The target is the ribonuclease P protein component from Chloroflexota.

Target sequence: MVALNRALRLRKSSDFQRARQQGRMLTSRLLILVWAPNNLTTLRVGFVVSKRISKRAVERNYIKRLLGEAVRPVLADLPTGWDIILSAKHQASGVDLSTLKEDITTLLRRARLLDQVPGASS

Starting minibinder: PSPEERAFEALLREFGVEASDFSEAQLAALFYYFQRGNPASMFFLVMGAEEPKGRAELEREGERVLARQ

The two are predicted to dock like this:
């Protein structure tokens, strides 16, 4: 289970303020990634989906669930002490889970939140 | 428009919004963070502005930015 519902209730203003103040950002064709130190011993992962992608909450929640499934294979490899927020861009609409997983993994490596592929950094 | 303004507008489009979605004060706040190399602040301000409280906060922040001129 992704810890989204308990660890990253992004409705708390303090969580937004920390990511806003200390967050770094990268984008890909499909996604936006923000990550910030949280001064805890835990990893927290959150998902944000704009109302511009869908005005229907049920569709936004479905996209959030897809993002959760896409990050799940690498959760154990992510460092504690970080808040990581993922948001889907409109280009992610209709993309299969396999493509999302590849994009997430690449993005997290660019952020240095996952180890580099062997031979990528001599 | 300048290359900087084009880059700012392109980043807004990455977030799924347009400059025309915002007031002058709101844009001033967003541009302030853009110029300081803080796109994460821009992103969360844009997402927060989907709610009335967040939009009002963005407006107030922009008014402060403009007043410092």

Every structure and effect described here comes from a computer prediction, with nothing measured in the lab.

## Binder Glu50

What happens with valine in place of Glu50, which hydrogen-bonds to target Ser50 and the backbone of target Lys51?

Predicted affinity decreases sharply, and no reliable binding pose emerges. Valine's side chain cannot make hydrogen bonds, which probably explains the loss.

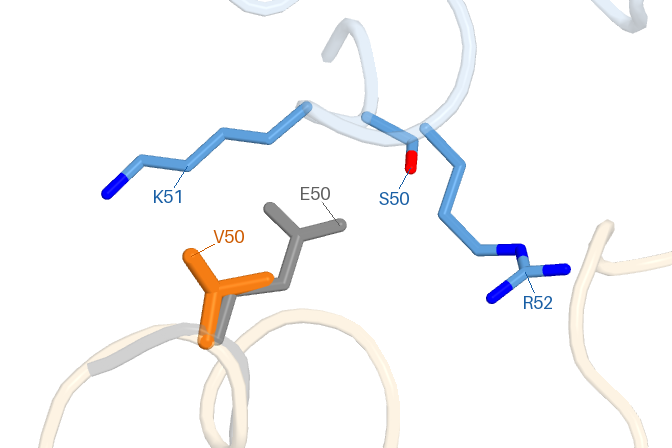
Valine (orange) in place of Glu50 (gray), overlaid on the earlier pose beside target Ser50, Lys51 and Arg52 (blue). These views use one predicted model apiece and draw its polar contacts as dashes; the text follows the consensus of the predictions, so the two can differ.

## Binder Met47

What about glutamine in place of Met47, which rests against target Val48 and Ser50?

The swap is predicted to weaken binding greatly, leaving the binder's placement uncertain. A neutral amide may give up methionine's hydrophobic contact without offering anything in return.

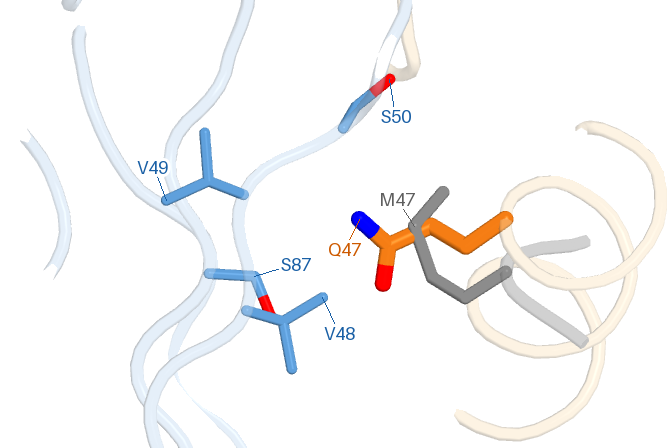
Glutamine in place of Met47, with target Val48, Val49, Ser50 and Ser87.

## Binder Phe15

How does the binder fare with asparagine in place of Phe15, whose ring lies against target Met25 and Ile32?

This is predicted to be highly deleterious. The mutant finds no convincing pose, likely because small, polar asparagine cannot cover that hydrophobic patch.

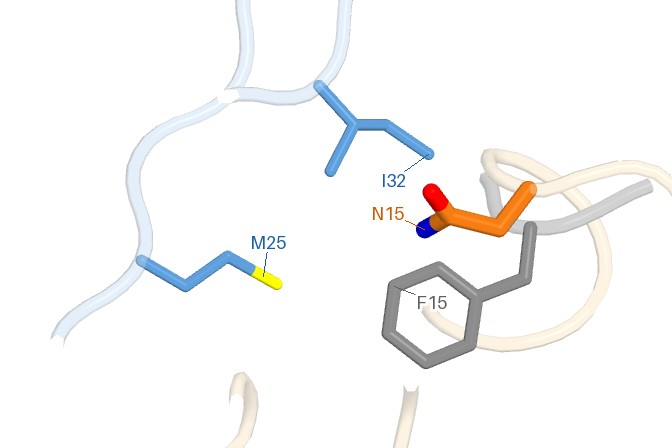
Asparagine in place of Phe15, overlaid on the earlier pose beside target Met25 and Ile32.

## Binder Met47 again

What does glutamate do in place of Met47, next to target Val48 and Ser50?

Predicted affinity increases, making this the running best. Glu47 still touches target Val48 and forms a salt bridge with target Arg52. That arginine also gains bonds to binder Glu50 and the backbone of binder Phe15, while releasing binder Asp21. Since similarly sized glutamine fares poorly, the charge probably matters.

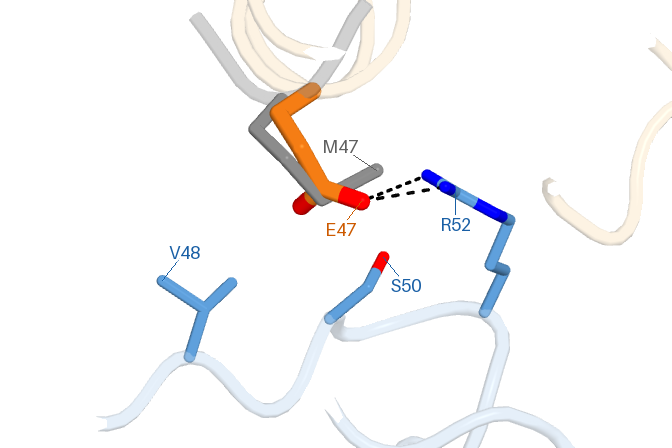
Glutamate in place of Met47, with target Val48, Ser50 and Arg52.

## Binder Lys53

What follows from glutamate in place of Lys53, which has no steady target contact?

The swap is predicted to improve binding and joins Glu47 in the running best. Glu53 makes no lasting contact either, though binder Asn38 and Ser41 gain hydrogen bonds to the target's backbone. Reversing the charge may suit a target so rich in arginine and lysine.

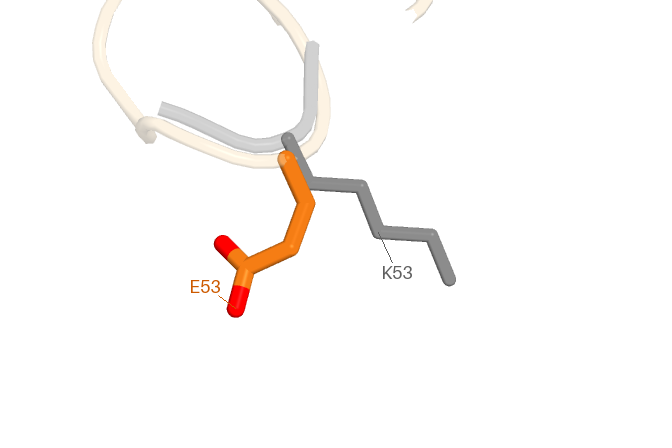
Glutamate in place of Lys53, with no target residue close enough to show.

## Binder Gln35

And arginine in place of Gln35, also without a stable target partner?

This is predicted to impair binding. Arg35 finds no partner, and binder Asn38 loses its hydrogen bond to target Gln21. Added positive charge may be unwelcome near this basic protein.

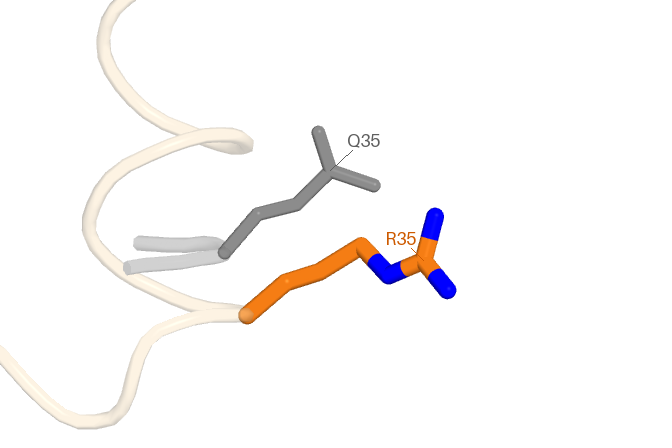
Arginine in place of Gln35, with no target residue nearby.

## Binder Glu51

What is the effect of aspartate in place of Glu51, which forms a salt bridge with target Lys51?

It is predicted to be neutral and is not kept. Asp51 pairs with target Arg11 instead, apparently an even trade.

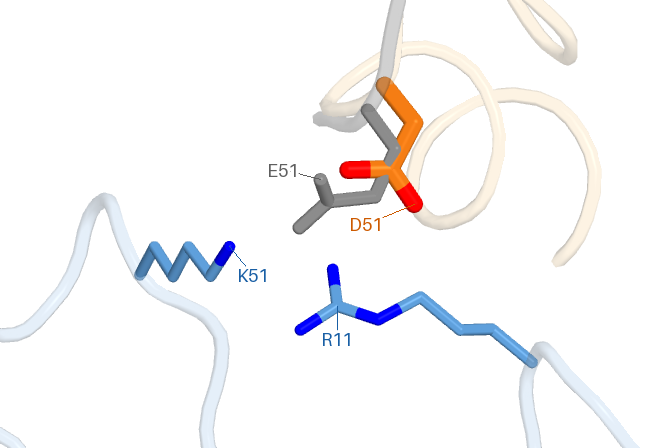
Aspartate in place of Glu51, with target Arg11 and Lys51.

## Binder Glu14

How does tyrosine do in place of Glu14, which hydrogen-bonds to target Thr27 and pairs with target Lys89?

Predicted affinity decreases steeply, with no dependable pose. Losing the negative charge opposite that lysine is a likely cause, though the ring's bulk could contribute.

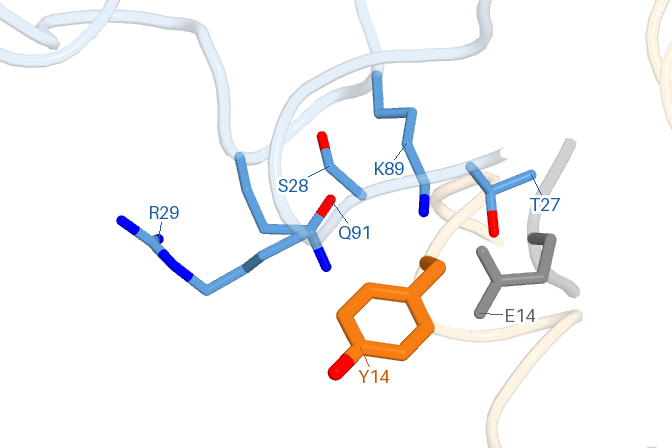
Tyrosine in place of Glu14, with target Thr27, Ser28, Arg29, Lys89 and Gln91.

## Binder Phe15 and Phe43

Phe15 contacts target Met25, Ile32 and Arg52, while Phe43 touches target Ile32 and Ser87. What comes of methionine in place of Phe15 and glutamine in place of Phe43?

Together they are predicted to weaken binding severely, and the mutant cannot be placed with confidence. Removing both rings from target Ile32 probably hurts, but neither swap can be blamed alone.

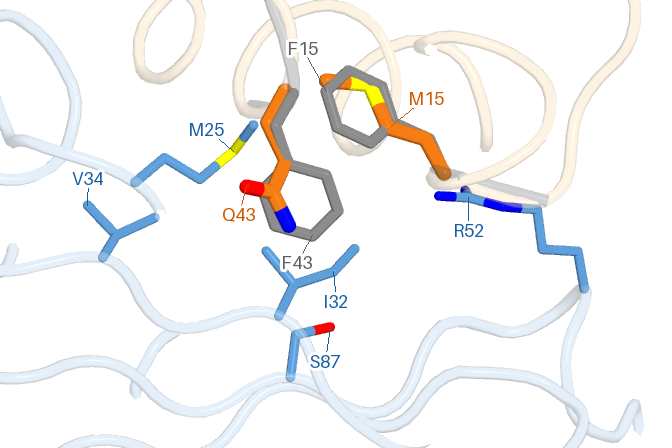
Methionine in place of Phe15 and glutamine in place of Phe43, overlaid on the earlier pose near target Met25, Ile32 and Ser87.

## Binder Asn38 and Glu47

Asn38 hydrogen-bonds to the backbone of target Gln21, and Glu47 contacts target Val48 and Arg52. What about glycine in place of Asn38 with phenylalanine in place of Glu47?

The pair is predicted to be strongly deleterious. The binder shifts, Gly38 holds no contact, and Phe47 lies against target Val48 and Ser50. The lost salt bridge to target Arg52 may contribute, although the swaps' effects cannot be separated.

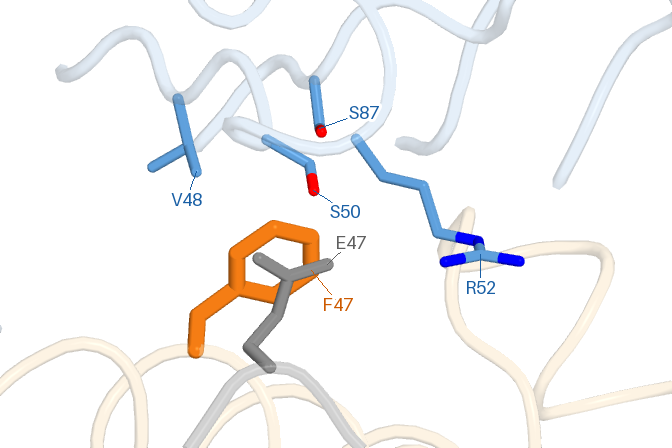
Phenylalanine in place of Glu47, with target Val48, Ser50, Arg52 and Ser87.

## Binder Ser41 and Arg64

Ser41 hydrogen-bonds to the target backbone at Arg20 and Gln21, whereas Arg64 has no steady partner. What happens with alanine in place of Ser41 and glutamate in place of Arg64?

Predicted affinity is about the same, so the running best stands. Ala41 only grazes target Arg20 and Glu64 stays unengaged. A new hydrogen bond from binder Tyr33 to target Arg20, or the added negative charge, may offset the losses.

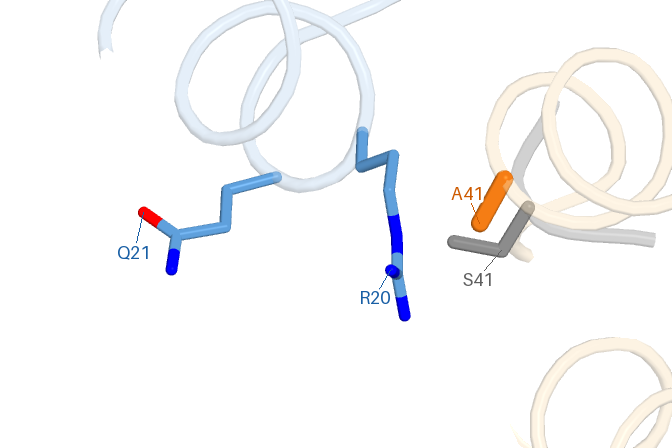
Alanine in place of Ser41, with target Arg20 and Gln21.

## Binder Glu47

How does valine fare in place of Glu47, which touches target Val48 and pairs with target Arg52?

It is predicted to weaken binding. Val47 keeps the contact with target Val48 but cannot form the salt bridge, again suggesting that charge matters here.

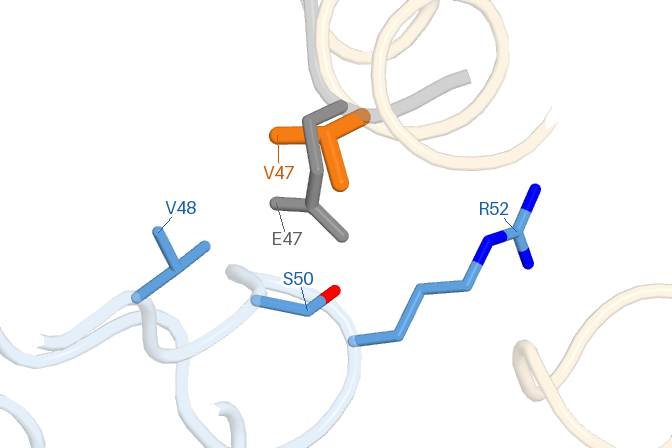
Valine in place of Glu47, with target Val48, Ser50 and Arg52.

## Binder Pro39 and Phe44

Pro39 rests on target Met25, and Phe44 on target Arg20, Val34 and Ile85. What comes of glycine in place of Pro39 and leucine in place of Phe44?

The pair is predicted to strengthen binding, and both enter the running best. Gly39 only brushes target Met25, while Leu44 settles against target Phe16, Ala19 and Arg20. Binder Tyr33 and Asn38 gain hydrogen bonds to that arginine. A more flexible helix start and a smaller side chain may improve the fit, but their separate contributions are unknown.

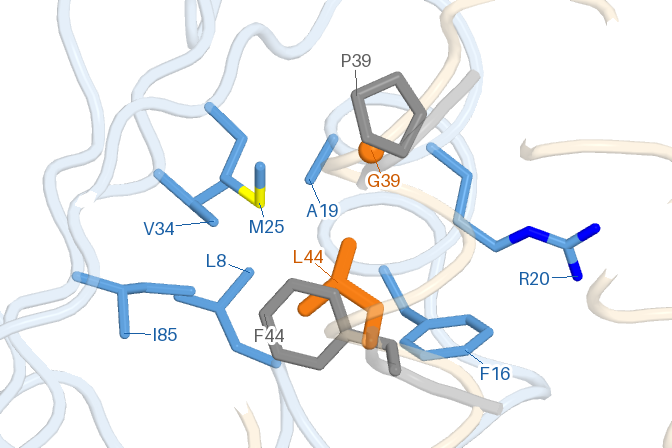
Glycine in place of Pro39 and leucine in place of Phe44, with target Phe16, Ala19, Arg20, Met25, Val34 and Ile85.

## Binder Phe43

What does leucine do in place of Phe43, which now sits against target Ile32, Val34 and Ser87?

Predicted affinity decreases greatly. Of those partners, Leu43 reaches only Ile32, suggesting that this surface needs the broader ring.

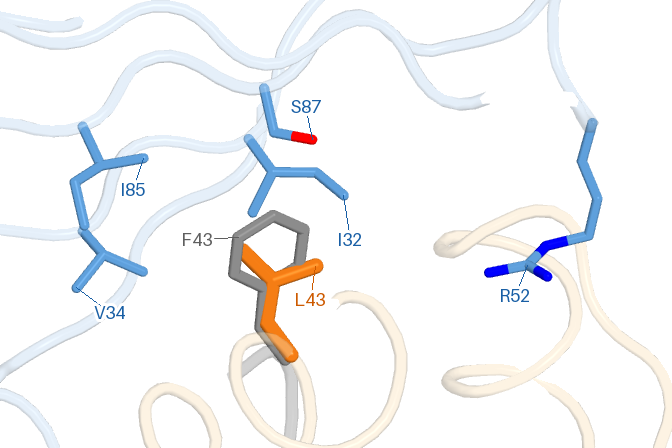
Leucine in place of Phe43, with target Ile32, Val34 and Ser87.

## Binder Leu45 and Glu51

Leu45 touches target Arg20, while Glu51 now lacks a steady partner. What about tryptophan in place of Leu45 and tyrosine in place of Glu51?

These swaps are predicted to impair binding. Trp45 still meets target Arg20, and Tyr51 skims target Arg11. Binder Tyr33, Asn38 and Glu61 lose their bonds to target Arg20, though binder Glu57 gains one. Crowding there or the lost negative charge could be responsible.

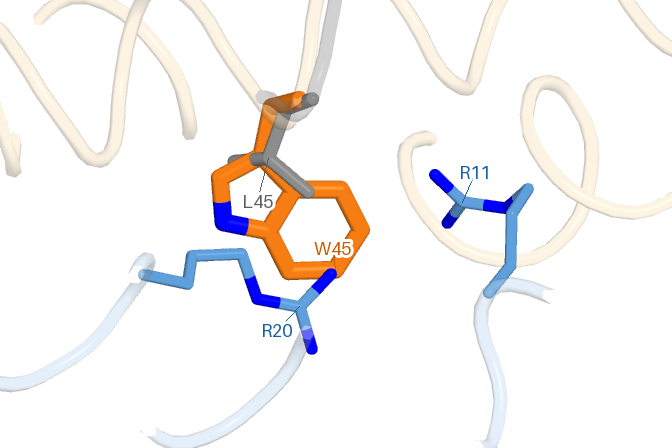
Tryptophan in place of Leu45, with target Arg11 and Arg20.

## Binder Ala25

What follows from serine in place of Ala25, which makes no lasting target contact?

The swap is predicted to be neutral and is not carried forward. Binder Glu57 loses its salt bridge to target Arg11, but Ser25 stays off the interface, probably why little changes.

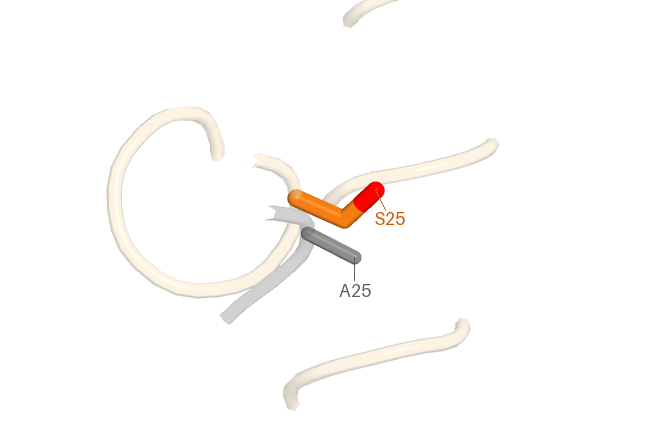
Serine in place of Ala25, with no target residue nearby.

## Binder Glu50 and Glu51

Glu50 pairs with target Arg52, and Glu51 remains unengaged. How does the binder fare with serine in place of Glu50 and tryptophan in place of Glu51?

Predicted affinity decreases. Trp51 leans on target Arg9, Ser50 holds no contact, and target Arg52 also loses its bonds to binder Phe15 and Glu47. The unravelling of that network is a plausible cause, though neither swap is tested alone.

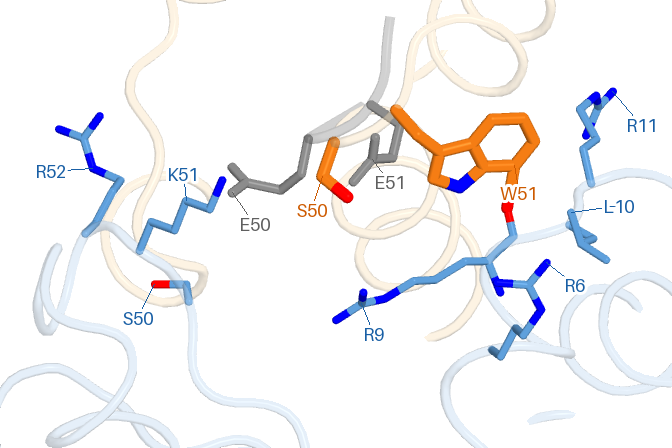
Serine in place of Glu50 and tryptophan in place of Glu51, with target Arg9, Arg11, Lys51 and Arg52.

## What does this target want?

The overall best has glutamate in place of both Met47 and Lys53, glycine in place of Pro39 and leucine in place of Phe44. Its predicted binding is far stronger than the starting design's, with a confidently modelled interface.

Its sequence: PSPEERAFEALLREFGVEASDFSEAQLAALFYYFQRGNGASMFLLVEGAEEPEGRAELEREGERVLARQ

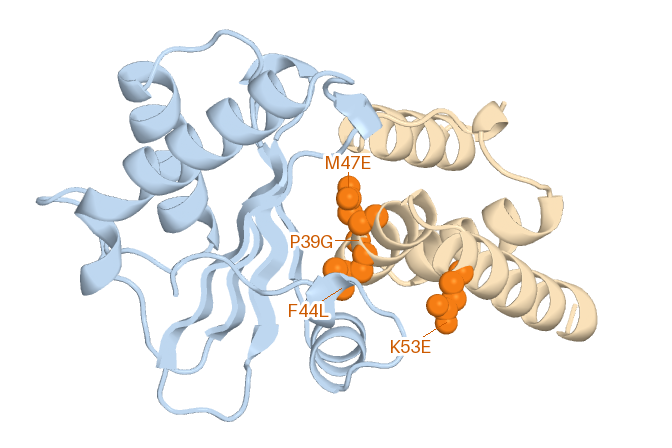
The final complex, with the target pale blue, the binder pale orange and the changed side chains as orange spheres.

The predictions favor a hydrophobic centre: phenylalanine at binder positions 15 and 43, covering target Met25, Ile32 and Val34, and leucine at binder position 44 (tested only alongside Gly39) against target Phe16, Ala19 and Arg20. Around it they favor acidic side chains, with binder Glu14 facing target Lys89 and binder Glu47 and Glu50 sharing target Arg52. Binder Tyr33, Asn38, Ser41 and Glu61 supply polar bonds to target Arg20.

The predictions disfavor shrinking the rings at binder positions 15 and 43, or putting uncharged residues at 14, 47 and 50. Away from the interface, added negative charge can help, as at binder position 53, while added positive charge may be best avoided.